User: The target is a carbohydrate-binding protein with a CBM9 domain, from Victivallis, and the binder is a 68-residue minibinder.

Target sequence: MKNLFLLLLFCAATVSGARLFEEAELRRTAVPPAIDGQLEALWFDRAVPYNLGDHNGKLNNLIVENYLTIVRLLWDEEYLYAAFVCSTDAVETRFAKRDDPLYESELCELMLAFPGGSRLLELSIAPNGVIYDALVRWNRDNRIEADASYDIHGLKSAVSLRQSAPGRLVWTAELAIPWKALAPFRPGNGKLLRGNLLRYERLSDPELRSRNVPAAGTGDPAYLPLSLFPTQVRGWAAAPSSLGPLRLTE

Starting binder: MSVEERLEEFIEALEAKAEEMAAAEGRKIPVRVSSEGGGLHFPFSNAKAIRNATGVFKSLLEQVKERR

Co-folded model of the target and the binder:
């Protein structure tokens, strides 16, 4: 069932208009990708690409088109590998003025659940390479308790930034996350990891903000949350109900 | 086909679709361009959005070429 489902899902991924996915496929790689912010051919030959959607399911639109975000995932016996490719509406003045920290404009994030489902690893990376990592714990009232003093030992990360067109930028983030950071989870063919991959963008345009109407109790219209698994229930990606299946395959 | 050749073909397909959409300006027709072997879905609403995405894939092609 799992192998047949994955083969059918892989074949269906080329069909226009098909339902995107109920889970994401993480393929094993025999050759580790270099973590230097530059995507090599391996990512395109081996990894299944996914574009992120509006996390809250309320945006219809033009906003997501301007912040195209593509994620790729791979694994081997030592690491979970992730690559984000993020389009942004860059004005050259904004980047020529390196006075302001880039981390104020956007970041990419992984949420990865530990076995048992009461804790998750939160890992964020900004376009300037700054890392935030924390252990997050849910209590019975769905309240978040975060320990930001947690550090992922052996994490590898890199970013790059390129102009993609006049007035447009693309930034790439590569991460290698040791499986030891998610102990006692052990990788293997057919194994299931629950998580989500996200991008946050800050909207400065009032017209775009007005179209980015938040669900009740879910946020600030200046933030555009994009995710691999958009929520079917109101909430941020850190809620257990916002996590989706990441299936490890050969 | 090499990764470079596949990216070049995808970029050409995006450029052709952008020209098609620009010629049909004023009609709100969703544009879907499937990538090779992937789950990519691009519900673009105008030619500018497609051209922005094309720039992203051109930058990825350059990354692949530089790692040769």
């Amino acid at each position: 069932m799992k192998n047949l489902f994955l083969l059918l899902l892989f074949c269906a991924a080329t069909v226009s208009g098909a339902r995107l996915f109920e889970e994401a496929e993480l393929r094993r790689t025999a050759v580790p990708p270099a973590i230097d912010g530059q995507l090599e051919a391996l990512w395109f030959d081996r990894a299944v690409p996914y574009n992120l959607g509006d996390h809250n399911g309320k945006l219809n639109n033009l906003i997501v088109e301007n912040y195209l975000t593509i994620v790729r995932l791979l694994w081997d016996e030592e690491y979970l590998y992730a690559a984000f490719v993020c389009s942004t509406d860059a004005v050259e003045t904004r980047f020529a003025k390196r006075d302001d920290p880039l981390y104020e404009s956007e970041l990419c994030e992984l949420m990865l659940a530990f076995p048992g489902g009461s804790r998750l690893l939160e890992l964020s990376i900004a376009p300037n390479g700054v890392i935030y990592d924390a252990l997050v714990r849910w209590n019975r009232d769905n309240r978040i308790e975060a320990d930001a003093s947690y550090d992922i030992h052996g994490l590898k990360s890199a970013v790059s930034l390129r102009q993609s067109a006049p007035g447009r930028l693309v930034w790439t983030a590569e991460l290698a996350i040791p499986w030891k950071a998610l102990a006692p989870f052990r990788p293997g063919n057919g194994k299931l990891l629950r998580g989500n991959l996200l991008r946050y963008e800050r909207l400065s345009d009032p017209e775009l903000r007005s179209r980015n109407v938040p669900a009740a109790g879910t946020g600030d219209p200046a933030y555009l949350p994009l995710s691999l698994f958009p929520t079917q229930v109101r909430g941020w990606a850190a809620a257990p109900s916002s996590l989706g299946p990441l299936r490890l395959t050969e | 086909m090499s990764v470079e050749e596949r990216l070049e073909e995808f970029i050409e397909a995006l450029e052709a679709k952008a020209e098609e959409m620009a010629a049909a300006e004023g009609r709100k027709i969703p544009v879907r361009v499937s990538s090779e072997g992937g789950g990519l879905h691009f519900p673009f609403s105008n030619a500018k959005a497609i051209r922005n995405a094309t720039g992203v894939f051109k930058s990825l092609l350059e990354q692949v070429k530089e790692r040769r």

Where does the binder sit?

Reply: It covers a hydrophobic patch that includes target Phe44, Ile70, Val85 and Val170, bordered by charged residues such as Asp36, Glu40, Glu65 and Arg162. All structures and outcomes here are computed, and no binding has been measured. Each variant carries mutations in the template, meaning the best binder so far.

User: Is Arg6Glu + Val31Lys tolerated without loss of affinity?

Reply: Binder Arg6, in helix 1, forms a salt bridge with target Asp45 and a hydrogen bond to the target Phe44 backbone. Binder Val31, in strand 1, has no steady contact. The pair is tolerated, with predicted affinity about unchanged, so the template stays. Neither new residue holds the target and the pose shifts, suggesting that this salt bridge is dispensable.

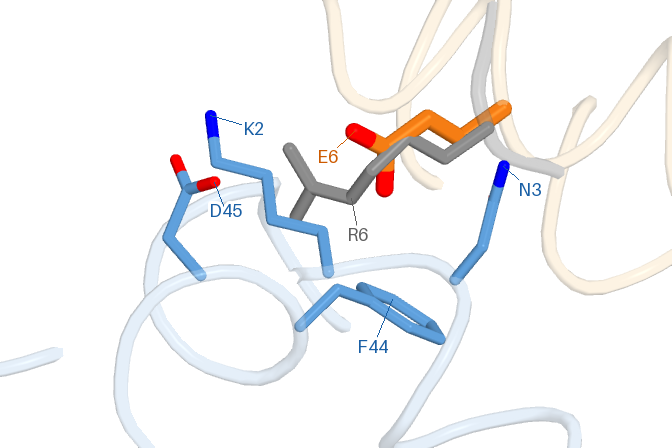
Arg6Glu near target Phe44 and Asp45, with the old side chain gray, the new one orange and target residues blue. Throughout, dashed lines are the polar contacts of just the one model drawn; the text goes by what most predictions agree on, which may be fewer bonds.

User: Does binding survive Arg67Lys intact?

Reply: Binder Arg67, in helix 2, forms salt bridges with target Asp36 and Glu40. Predicted binding survives and improves, making this the template. Lysine keeps both bridges, packs against target Gln38 and hydrogen-bonds to its backbone. The shorter cation may fit this acidic edge better, though the pose also moves.

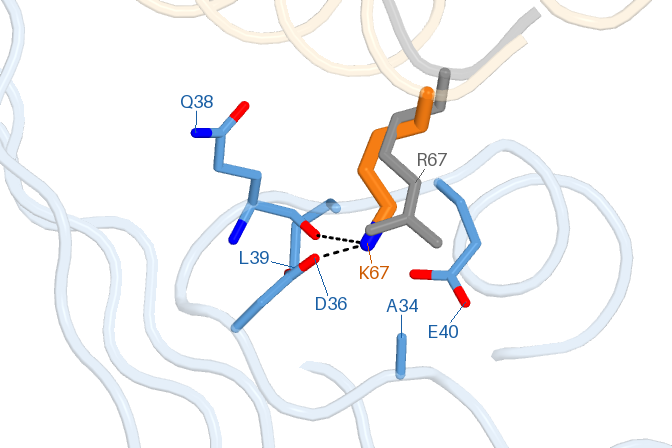
Arg67Lys beside target Asp36, Gln38 and Glu40.

User: His41Pro + Gln63Glu: keep or toss?

Reply: Binder His41, in strand 2, touches target Phe21 and makes a backbone hydrogen bond to target Asn51. Binder Gln63, in helix 2, contacts target Gln38, Leu39, Arg162 and Thr172. Either would do: modelled binding is similar, and the template stays. Glutamate forms a salt bridge with target Arg162, while proline loses the backbone bond and meets target Val15. A gain and a loss may cancel.

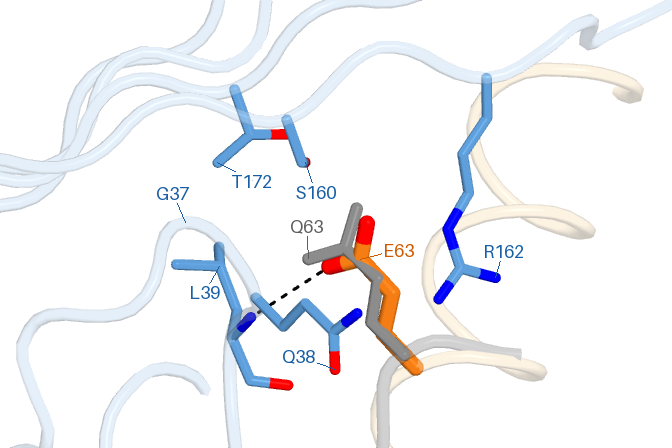
Gln63Glu among target Gln38, Leu39, Arg162 and Thr172.

User: Is Glu36Leu tolerated?

Reply: Binder Glu36 sits in a loop with no lasting target contact. The mutation is tolerated at much the same predicted affinity, but is not carried forward. Leucine finds no partner either, which probably explains the result.

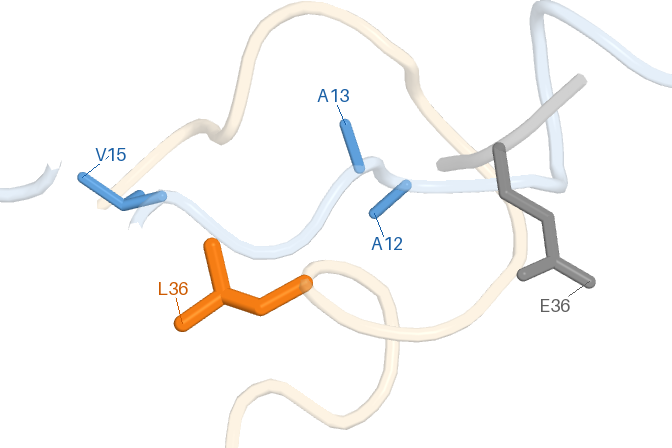
Glu36Leu near target Ala12, Ala13 and Val15, with the old binder overlaid on the new pose.

User: Does binding hold up with Ser59Val + Gln63Asp?

Reply: In helix 2, binder Ser59 only grazes target Arg162 and Val170, while binder Gln63 packs against target Gln38 and Arg162 and hydrogen-bonds nearby. Binding is predicted to improve, and both mutations enter the template. Valine rests against target Arg162, Ser164 and Val170, and aspartate takes over from binder Glu66 as the salt-bridge partner of that arginine. Fuller packing and charge pairing could both help, but their shares cannot be separated.

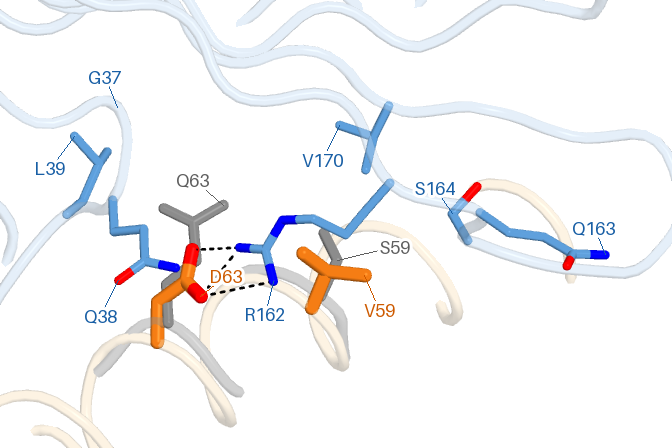
Ser59Val + Gln63Asp with target Gln38, Arg162, Ser164 and Val170.

User: Keep or toss Met21Ala?

Reply: Binder Met21, in helix 1, makes no steady contact with the target. Either way, computed binding is about equal, so the template stands. Alanine also stays out of the interface, so there is probably little to lose.

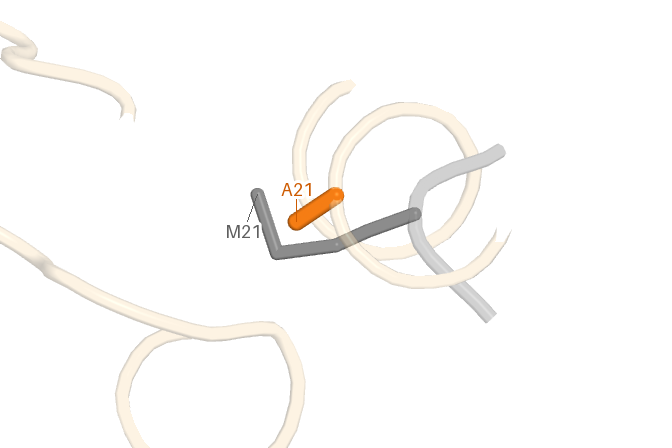
Met21Ala, with no target residue close enough to draw.

User: Can the binder take Phe57Leu + Val64Met without losing affinity?

Reply: Both are in helix 2, where Phe57 lies against target Ile70 and Val64 against target Ala41 and Phe44. No, predicted affinity falls, and the pair is dropped. Leucine loses target Ile70, while methionine keeps valine's partners and adds target Glu40 in a shifted pose. The cause could be lost aromatic packing, crowding by methionine, or both.

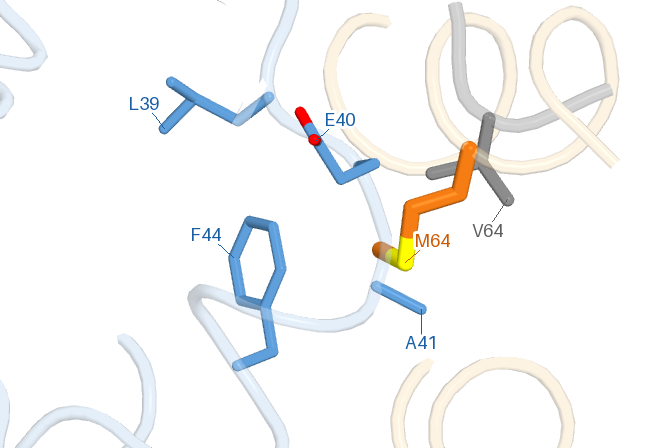
Val64Met beside target Glu40, Ala41 and Phe44.

User: Does binding survive Ser45Arg + Gly55Leu?

Reply: Binder Ser45, in a loop, hydrogen-bonds to target Glu65, and binder Gly55, in helix 2, just brushes target Ser164. Predicted binding is intact but no better, so the template remains. Arginine bonds to target Asn61 instead, and leucine covers target Ser164, Ala165 and Arg168. Binder Val56 loses target Val170, so the variant may simply trade contacts.

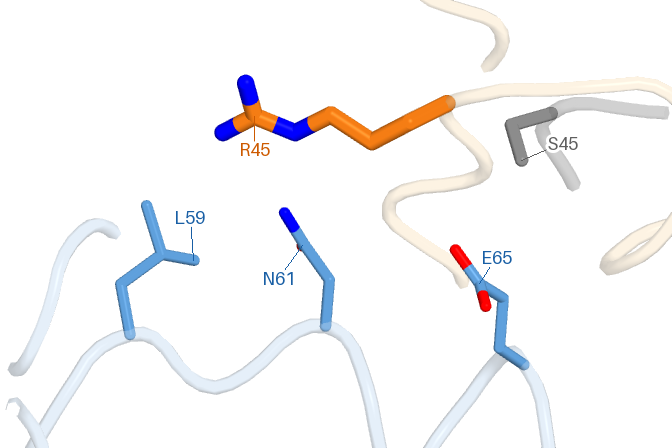
Ser45Arg near target Asn61 and Glu65.

User: Gly38Leu: keep or toss, binding-wise?

Reply: Binder Gly38, in strand 2, lightly touches target Val48 and Pro49. Either; expected binding hardly moves, and the template keeps glycine. The backbones of binder Leu38 and Gly37 hydrogen-bond to target Arg72, but binder Leu40 leaves target Pro49 and Tyr50 for Leu68. The rearrangement seems to break even.

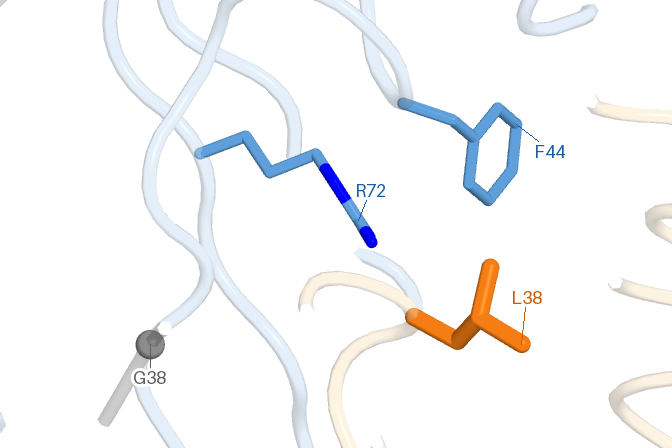
Gly38Leu with target Phe44 and Arg72, the old binder overlaid on the new pose.

User: Is Leu7Val + Val56Gln + Glu66Tyr tolerated?

Reply: Binder Leu7, in helix 1, contacts target Phe44. In helix 2, Val56 sits against target Ser87 and Val170, and Glu66 skims target Gln38. No, predicted affinity drops sharply, and the template stays. The variant has no reliable pose, so contacts cannot explain the loss. Putting polar glutamine in a packed position is a plausible cause, but no mutation is isolated.

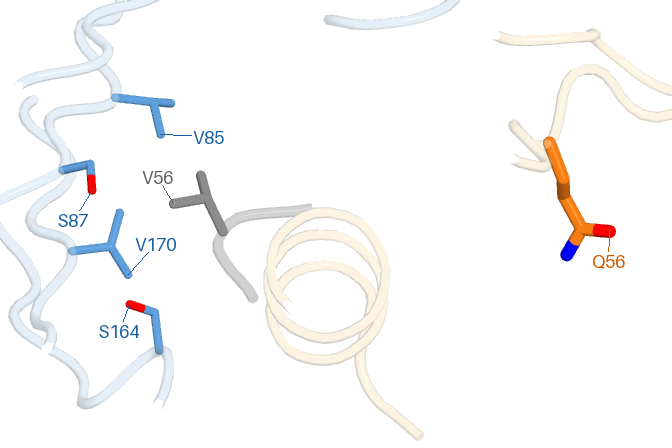
Val56Gln near target Val85, Ser87 and Val170, with the variant overlaid on the template's pose.

User: Does binding come through Met21Ala + Gly38Leu + Gly55His intact?

Reply: Binder Met21 has no steady partner, and the glycines make only glancing contacts, Gly38 with target Val48 and Pro49 and Gly55 with target Ser164. Yes, and modelled binding improves, so all three join the template. In the shifted pose, leucine packs against target Phe44, histidine against target Ser164 and Ala165, and the binder Gly37 backbone bonds to target Arg72. The first two mutations are each neutral alone, pointing to histidine or to the combination. Bulk at binder position 55 may not suffice, since leucine there brings no gain alongside Ser45Arg.

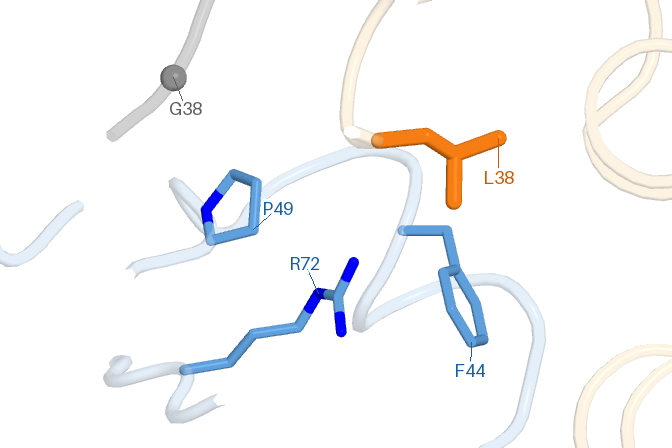
Gly38Leu near target Phe44, Pro49 and Arg72, with the old binder overlaid on the new pose.

User: Ala49Val: keep or toss?

Reply: Binder Ala49, early in helix 2, touches target Glu65. Keep; predicted binding improves, and this becomes the template. Valine reaches target Asn66 as well, binder Asn52 gains a hydrogen bond to that residue, and binder Lys28 meets target Leu62. The two extra methyl groups probably fill spare room.

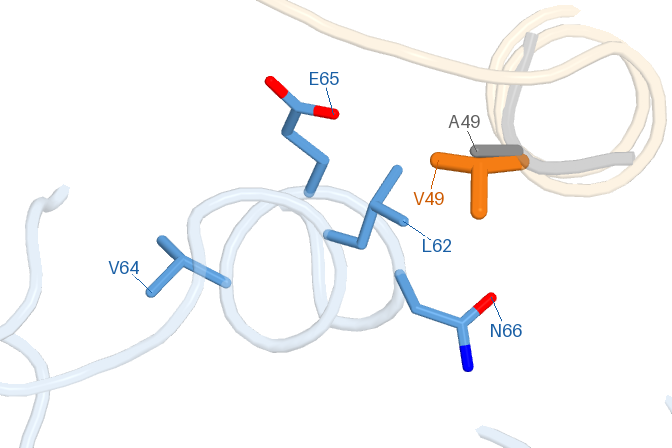
Ala49Val beside target Leu62, Glu65 and Asn66.

User: Is Leu40Phe tolerated without loss of affinity?

Reply: Binder Leu40, in strand 2, rests on target Leu68. No, computed affinity declines, so leucine stays. Phenylalanine lies against target Pro49 and Asn51 instead, while binder Phe42 loses target Glu65 and binder Asn52 loses its bond to target Asn66. The ring may be too bulky for leucine's place.

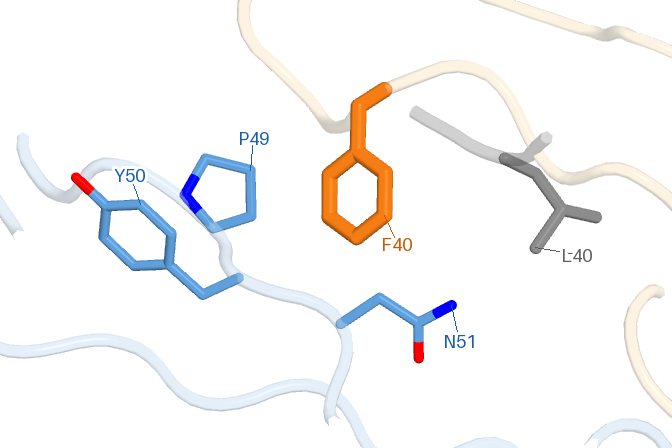
Leu40Phe with target Pro49, Tyr50 and Asn51, the old binder overlaid on the new pose.

User: Does binding survive Lys28Ile?

Reply: Binder Lys28 leans on target Leu62 from a loop. Yes, predicted binding is essentially intact, and the template is unchanged. Isoleucine makes no steady contact, suggesting that this one contributes little.

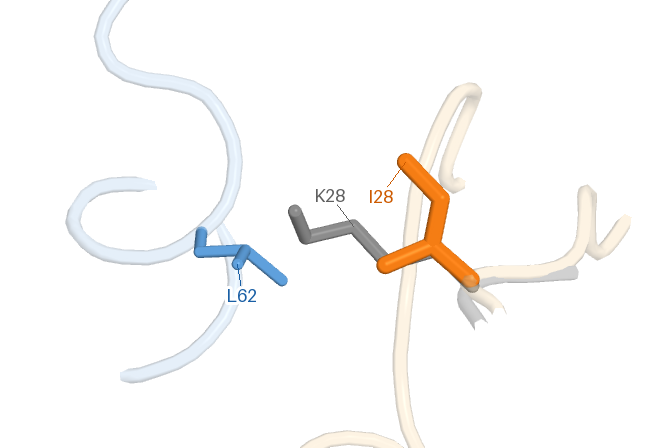
Lys28Ile near target Leu62.

User: Keep or toss Lys28Met + Phe44Val?

Reply: Binder Lys28 touches target Leu62, and the binder's own Phe44, in a loop, only grazes target Asn61, Leu62 and Glu65. Either; modelled binding is about the same, and the template stands. Methionine keeps lysine's contact and valine skims the same three residues, so the ring appears unnecessary.

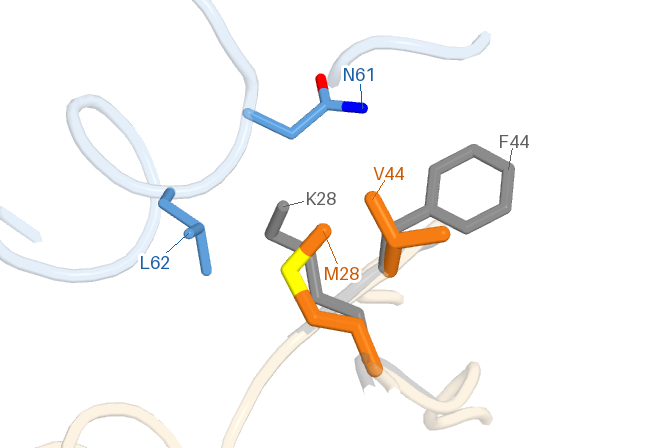
Lys28Met + Phe44Val near target Asn61 and Leu62.

User: Is Lys28Trp tolerated?

Reply: This again replaces the lysine resting on target Leu62. Yes, with predicted affinity about level, so lysine remains. Tryptophan and binder Asn46 both contact that leucine, but extra packing here seems to count for little.

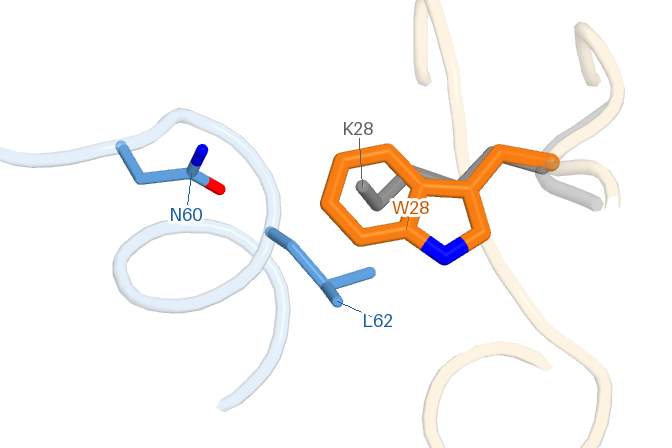
Lys28Trp beside target Asn60 and Leu62.

User: Which design is best overall?

Reply: The one carrying Met21Ala + Gly38Leu + Ala49Val + Gly55His + Ser59Val + Gln63Asp + Arg67Lys, which is predicted to bind far better than the start.

Its sequence: MSVEERLEEFIEALEAKAEEAAAAEGRKIPVRVSSEGLGLHFPFSNAKVIRNATHVFKVLLEDVKEKR

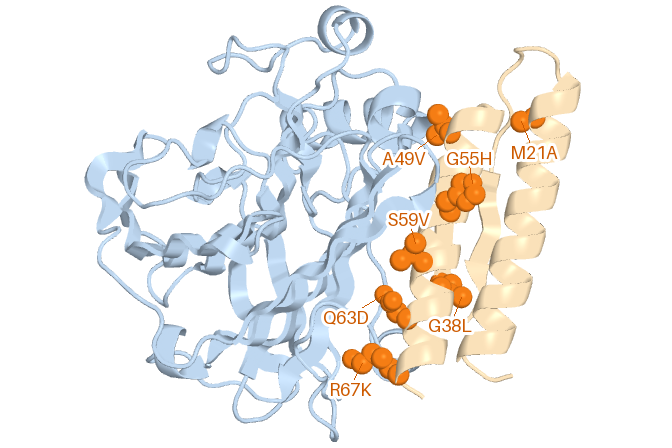
The whole final complex, with the target pale blue, the binder pale orange and side chains that differ from the start as orange spheres.

User: What does this target want from a binder?

Reply: The predictions favor an interface carried mainly by helix 2. At its hydrophobic center, binder Val56 and Val59 cover target Val170, binder Phe57 meets target Ile70, and binder Leu60 and Val64 lie against target Phe44. Complementary charges sit alongside, with binder Asp63 facing target Arg162, and lysine preferred to arginine at binder position 67, facing target Asp36 and Glu40.

They also favor valine over alanine at binder position 49, against target Glu65 and Asn66, and leucine over phenylalanine at position 40, against target Leu68. Binder Leu38 and His55 add packing, though their benefit appears only within a combination, as does that of Val59 and Asp63. Binder positions 21, 28 and 36 look permissive.

The changes to avoid, on these predictions, are Leu40Phe, shrinking binder Phe57 while lengthening Val64, and the combination that puts glutamine at packed position 56 with Leu7Val + Glu66Tyr.